The target is a cyclic nucleotide-binding domain-containing protein from Parvularcula marina. The site considered here is a mostly helical surface in the C-terminal half of the sequence, with both nonpolar and charged side chains.

Target sequence: MQTSVSQPIENSVGVNSATDNDTRDVDFRLFRKVDSDEVDFPAGTEIMTPGETSRTMYIIKSGVVAVQVNGKTVDEFGEGKIFGEMGIVDPKPHTASVIAKTDVVAYAVSEQQFLQMISTAPTFALRVMRVLARRARAMNTRMSGNS

Starting minibinder, 70 residues: SISEEQKEIARSTLIDYFLKELERMQKEFYEKKKKNKGDKGKVEEIEEEFAKNVFKFVPKFMKLWKSISQ

Predicted complex (target, then binder):
């Protein structure tokens, strides 16, 4: 007995948005199509230091990182979240610290590997680009003063 | 100086445009898949078209961003 019309209402408006509320930026099943290296960060490691640059994005496989500004934690990211994505598009000095709050295992993704993902996992690439664009907007707004 | 402020405005405009296009592309993609649920051939066509559009769009944004961020 069918109780609904193939779930069009439940999936039509915000069901994928509820997936976005699933605390993940990425779906690991889509990620398997991209060759990448795993890296380990022991708890306490400062993965990204203010003033430094990098061209590597990280996708957290396990563990939690803390994002700190002026020594104060302003965000935390767990499994399935990304960080360092701005270095793929615009490798500028970091404005915040990213510290391994626990032992962290992450996938390291270079710019070349990310561009490959566009062909093999376009939904994943769009999610990364959305995160990147929103974070770039926040950064750009704060940096609108004289340089 | 003033040209750096103009670059900031251009970056903000590009980001706004990019976010709007991402939302439009993703919304259309999911809506088309939902309307064609059960037709595997059509869903596969929709997925391929989406991948081609993303492949054209994302690298253009990356190039433009790099050029106005330098």

All structures and binding effects described here are computed, and none is measured. Each round mutates the incumbent, the best binder so far, and is judged against it. The starting design has no reliably modelled position on the target.

## Round 1

The prediction for Ile15Trp+Leu19Gln is that binding is down. Binder helix 1 gains a bulky indole and trades a leucine for a polar amide. Neither design docks with confidence, so contacts cannot explain the loss, and the pair is discarded.

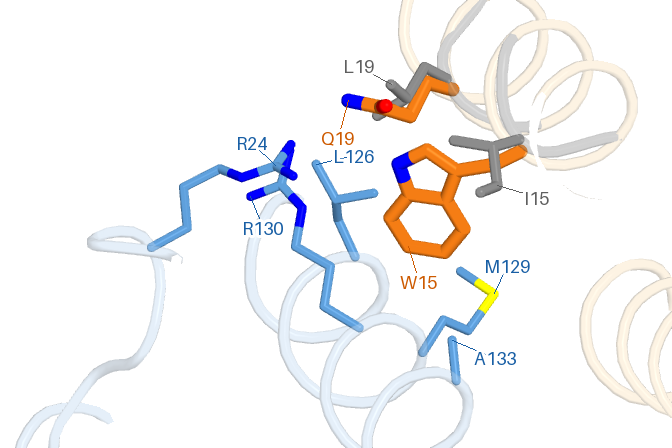
Ile15Trp+Leu19Gln near target Leu126, Met129, Arg130 and Ala133, with the old binder overlaid on the new pose, old side chains gray, new ones orange and target residues blue. Throughout, dashed lines are the polar contacts of just the one model drawn; a bond that most other predictions lack is treated as absent in the text.

## Round 2

For the Glu8Ser variant, predicted binding persists about unchanged. Replacing a helix 1 carboxylate with a small hydroxyl leaves the placement uncertain, and the incumbent stays.

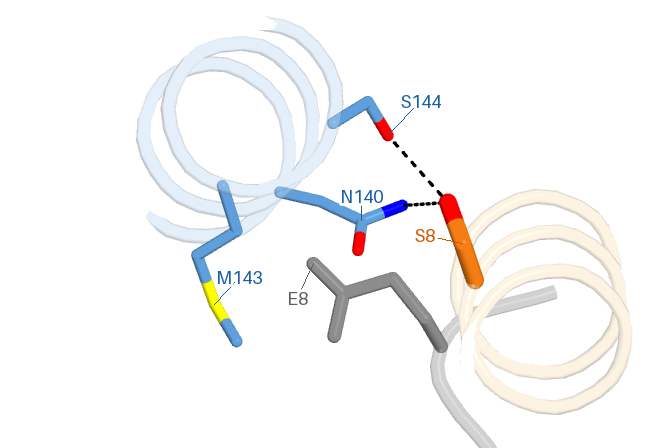
Glu8Ser beside target Asn140, Met143 and Ser144.

## Round 3

Modelled binding by the Met62Phe variant resembles that of the incumbent. A rigid ring in place of a flexible thioether on helix 2 does not settle the pose, so methionine is retained.

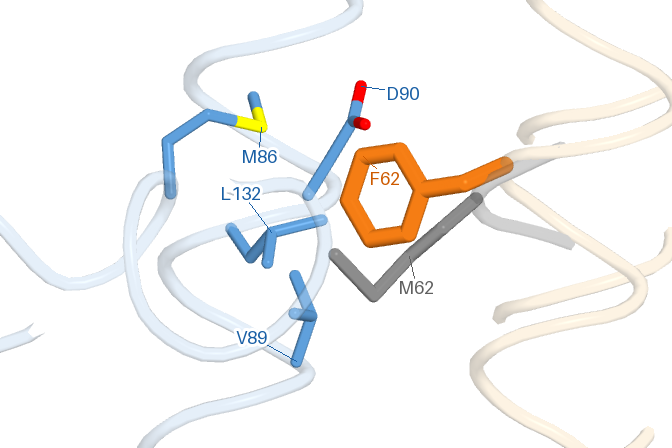
Met62Phe near target Met86, Val89, Asp90 and Leu132, with the old binder overlaid on the new pose.

## Round 4

For Ile15Leu+Lys34Leu, computed binding is down. One helix 1 mutation shifts a side-chain branch and the other removes a positive charge. With no dependable pose, the cause is unclear, and both are dropped.

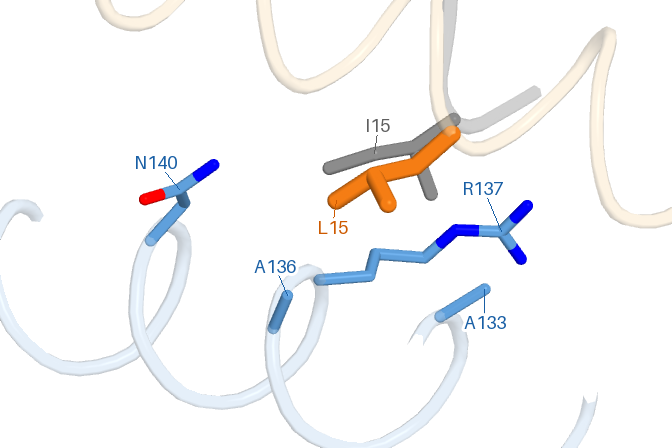
Ile15Leu beside target Ala133, Ala136, Arg137 and Asn140.

## Round 5

With Val58His+Lys66His, binding is expected to deteriorate. Imidazoles replace a small hydrophobic residue and a cationic one on helix 2. There are no trustworthy contacts to interpret, and the starting design stands.

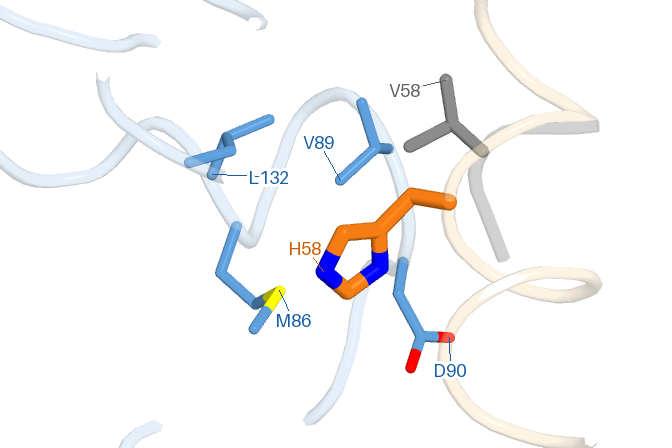
Val58His near target Met86, Val89, Asp90 and Leu132, with the old binder overlaid on the new pose.

## Round 6

Predicted binding by Glu8Phe roughly matches that of the incumbent. Like serine, an aromatic ring at this helix 1 position leaves the docking unresolved, and it is not adopted.

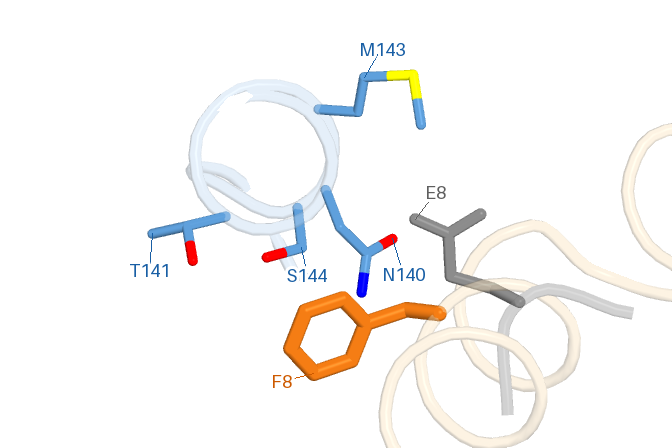
Glu8Phe beside target Asn140, Thr141, Met143 and Ser144.

## Round 7

The call for Leu19Glu+Val54Leu is that predicted binding is up. The binder now takes a well-defined pose. On helix 1, Glu19 rests against target Ala133 and forms a salt bridge with target Arg137, which leucine cannot do. On helix 2, Leu54 meets target Ile118 and Leu126, plausibly helped by its longer reach than valine. Either mutation or both may be responsible, and both enter the incumbent.

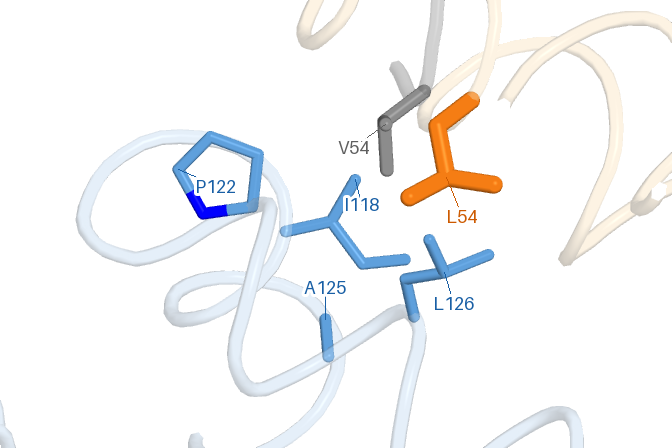
Val54Leu beside target Ile118, Pro122, Ala125 and Leu126.

## Round 8

For Glu8Met+Ala51Tyr, modelled binding deteriorates sharply. In the incumbent, Glu8 makes a backbone hydrogen bond with target Asn140 and also hydrogen-bonds to target Ser144, while binder Ala51 lies against target Pro122. The variant loses its defined pose and is rejected. Tyrosine may crowd the proline, although its effect is not isolated.

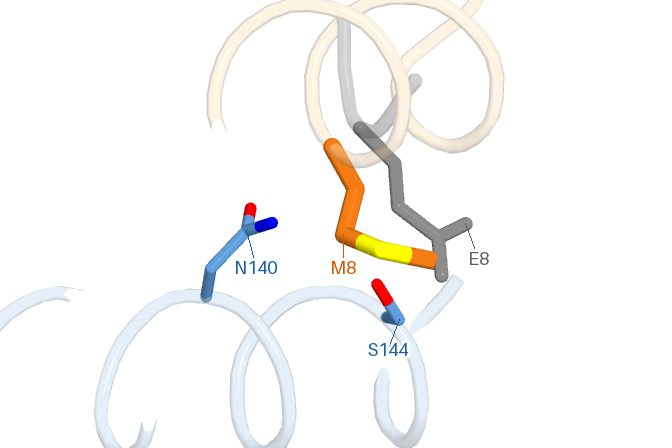
Glu8Met near target Asn140 and Ser144, with the variant superposed on the earlier pose.

## Round 9

Predicted binding by Phe50Ser trails far behind that of the incumbent. Phe50, on helix 2, covers target Pro122 and Leu126. Small, polar serine presumably cannot bury that nonpolar surface, and the binder no longer docks reliably. Phenylalanine stays.

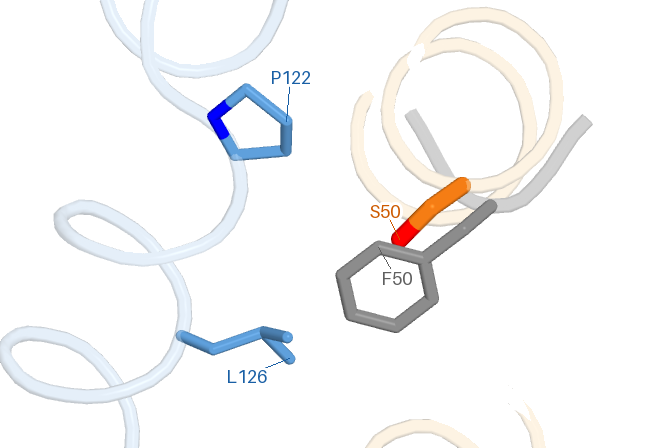
Phe50Ser beside target Pro122 and Leu126.

## Round 10

With Asp16Glu+Leu54Tyr, computed binding is down steeply. The first mutation lengthens the acid that pairs with target Arg137, and the second puts a large phenol where leucine meets target Ile118 and Leu126. Either could disturb the fit. The placement becomes uncertain, and neither is kept.

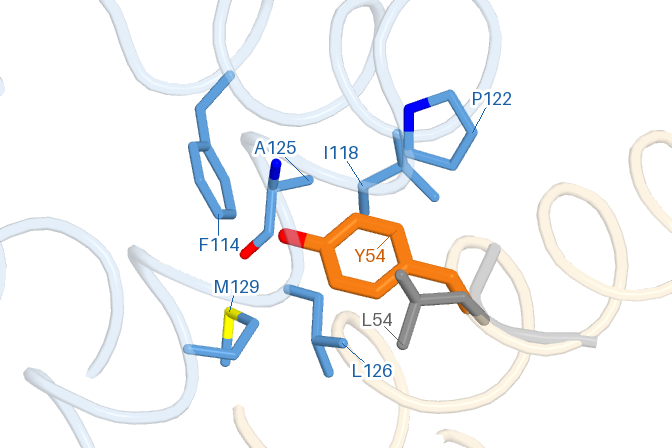
Leu54Tyr near target Ile118, Pro122, Leu126 and Met129, with the variant superposed on the earlier pose.

## Round 11

For Glu8Asp+Arg11Glu, binding is predicted to deteriorate. Binder Glu8 hydrogen-bonds to target Asn140 and Ser144, and binder Arg11 to the same asparagine, whereas the replacements only graze these partners. Binder Trp65 also loses contact with target Met86. Shorter reach or the charge reversal may be responsible, and the incumbent is unchanged.

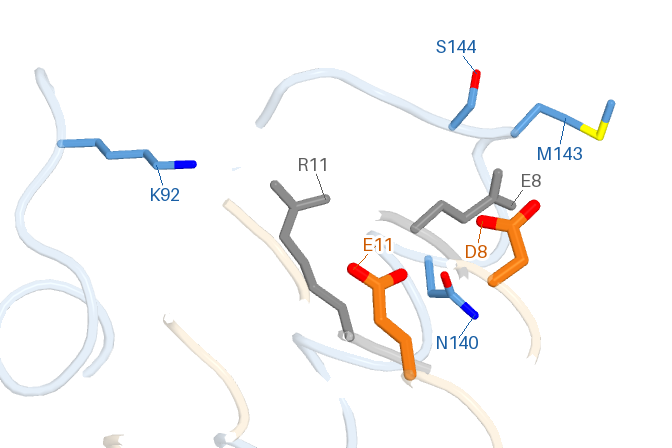
Glu8Asp+Arg11Glu beside target Lys92, Asn140, Met143 and Ser144.

## Round 12

Modelled binding by Leu54Phe falls far short of the incumbent's. Leucine's packing against target Ile118 and Leu126 gives way to an unresolved pose. Because this single mutation preserves hydrophobicity, the likely problem is the size or flat shape of the ring. Leucine is retained.

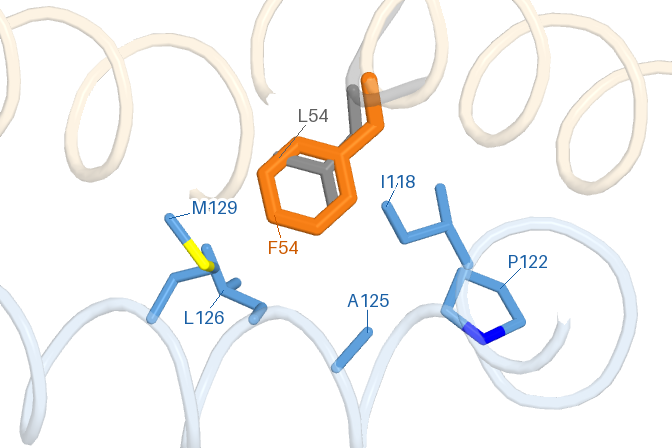
Leu54Phe beside target Ile118, Pro122, Leu126 and Met129.

## Round 13

The prediction for Glu19Leu+Leu54Lys is that binding is far down. The binder gives up a salt bridge to target Arg137 and brings a charge to the position facing nonpolar target Ile118 and Leu126. Both changes are plausibly costly. No reliable pose remains, and the pair is discarded.

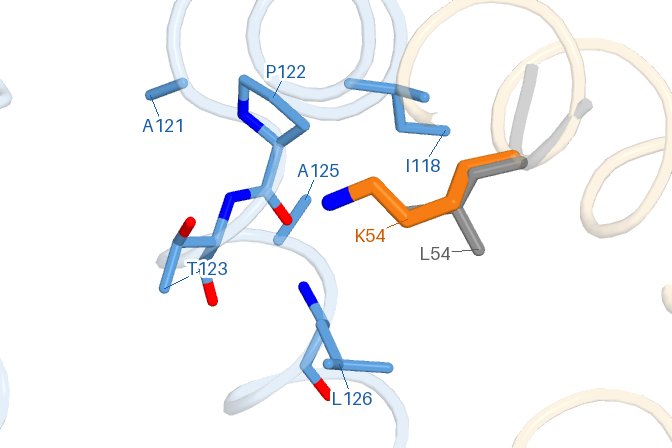
Leu54Lys near target Ile118, Pro122 and Leu126, with the variant superposed on the earlier pose.

## Round 14

For Leu22Ile, binding is expected to weaken. On helix 1, leucine contacts target Leu126 and Met129, while isoleucine leans on target Arg130 instead. The two are isomers, so branching nearer the backbone appears to draw the side chain off its hydrophobic partners. Leucine stays.

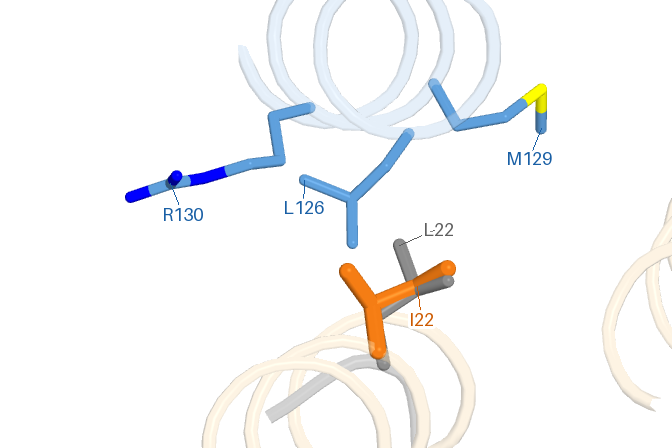
Leu22Ile beside target Leu126, Met129 and Arg130.

## Round 15

Computed binding by Arg11Lys+Glu19Gly trails the incumbent's by a wide margin. Lysine keeps the charge but may not reproduce arginine's hydrogen bond to target Asn140. Glycine removes the side chain that engages target Ala133 and Arg137, and it tends to destabilize helices. The docking becomes unreliable, and both are dropped with their separate effects unknown.

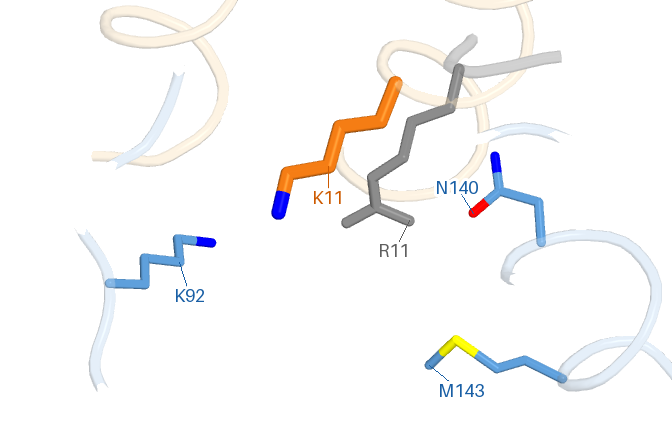
Arg11Lys beside target Lys92, Asn140 and Met143.

## Round 16

The call for Val58Phe is that predicted binding is up greatly. Valine, on helix 2, touches target Ile118 and Met129. Phenylalanine keeps these and extends to target Ile88, Phe114 and Leu132, apparently filling a hydrophobic pocket that valine leaves partly empty. Nearby, binder Leu22 gains contact with target Arg130, and binder Leu54 shifts from target Ile118 to Met129. The variant becomes the incumbent.

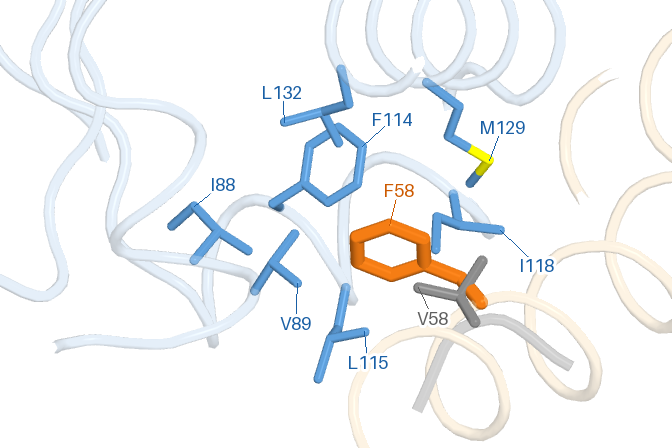
Val58Phe among target Ile88, Phe114, Ile118, Met129 and Leu132.

## Round 17

With Ile15Tyr+Ala51Leu, modelled binding deteriorates severely. Binder Ile15 sits against target Ala133, Ala136 and Arg137, and binder Ala51 against target Pro122. Both replacements are larger and may hold the helices off the surface, although the variant's pose is too uncertain to show this. Neither is carried forward.

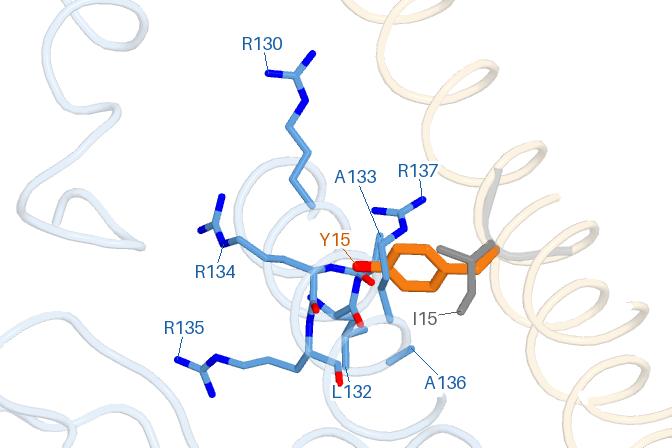
Ile15Tyr near target Ala133, Ala136 and Arg137, with the variant superposed on the earlier pose.

## Round 18

Predicted binding by Glu23Asp+Ser69Asn surpasses that of the incumbent. On helix 1, Glu23 only brushes target Arg130, whereas the shorter Asp23 forms a salt bridge with it. On helix 2, Asn69 stays at the fringe of target Asp90 and Lys92, adding a glancing contact with target Met143. The salt bridge is the likelier explanation, but the mutations are not tested apart. Both are adopted.

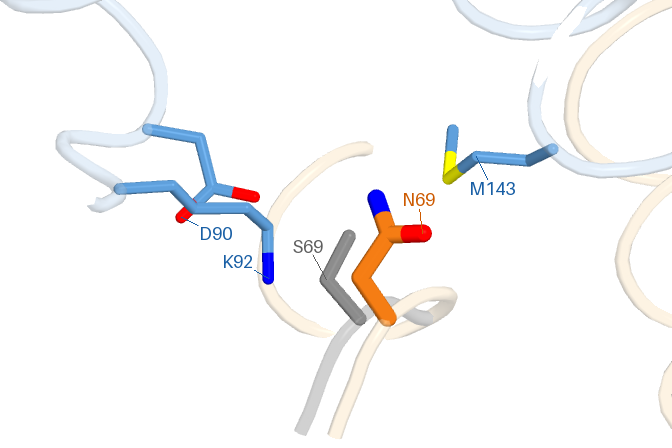
Ser69Asn beside target Asp90, Lys92 and Met143.

## Round 19

For Gln26Glu, computed binding is essentially flat. This helix 1 position still lies against target Leu126, and its hydrogen bond to target Arg130 becomes a salt bridge. With binder Asp23 already paired to that arginine, another charge may add little. The incumbent keeps glutamine.

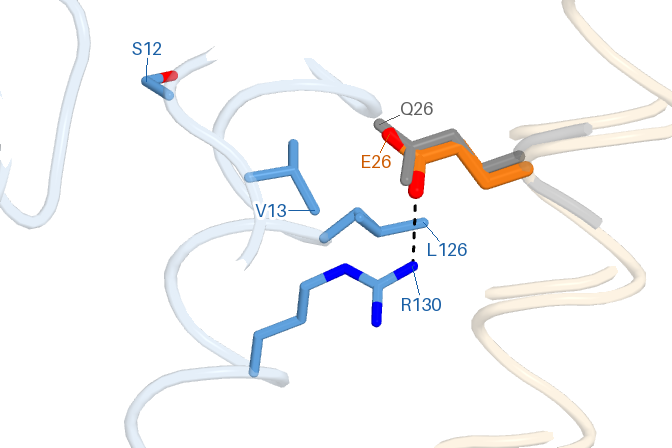
Gln26Glu beside target Ser12, Val13, Leu126 and Arg130.

## The resulting design

The best design is the one from round 18. It carries Leu19Glu+Glu23Asp+Val54Leu+Val58Phe+Ser69Asn, has a confidently modelled interface, and is predicted to bind far better than the start.

Final sequence: SISEEQKEIARSTLIDYFEKELDRMQKEFYEKKKKNKGDKGKVEEIEEEFAKNLFKFFPKFMKLWKSINQ

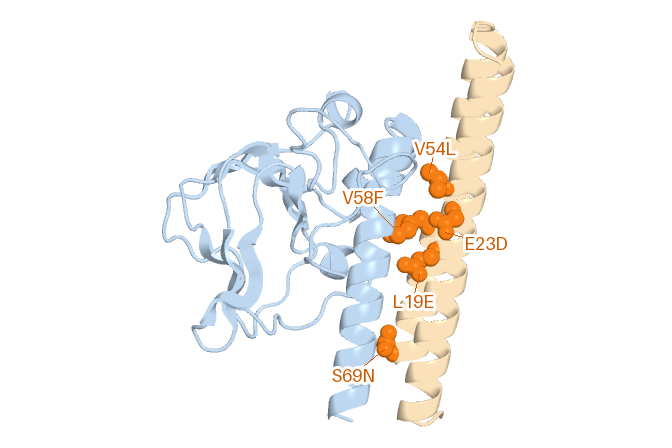
The whole final complex, with the target pale blue, the binder pale orange and side chains that differ from the start as orange spheres.

## What the predictions favor

The predictions favor a closely fitted hydrophobic core, supplied mainly by binder helix 2. Single mutations support phenylalanine at position 58 in the pocket around target Ile88, Phe114 and Leu132, phenylalanine at 50 over target Pro122 and Leu126, and leucines at 54 and 22 beside target Met129. Binder Phe18, Phe55, Phe61 and Trp65 extend this surface in the model, but their contributions are untested.

Along helix 1, the favored binder offers acids to the target's arginines, with Asp16 and Glu19 facing target Arg137 and Asp23 facing target Arg130. Long polar side chains at binder positions 8 and 11 reach the region of target Asn140, while either glutamine or glutamate serves at 26.

The clearest things to avoid in the binder are an aromatic ring at 54, a small polar residue at 50 and isoleucine at 22. Paired mutations also argue, less directly, against added bulk at 15 and 51, a charge at 54 and loss of the acid at 19. Size has to suit the local space, since phenylalanine strongly improves predicted binding at position 58 and strongly impairs it one helical turn away at 54.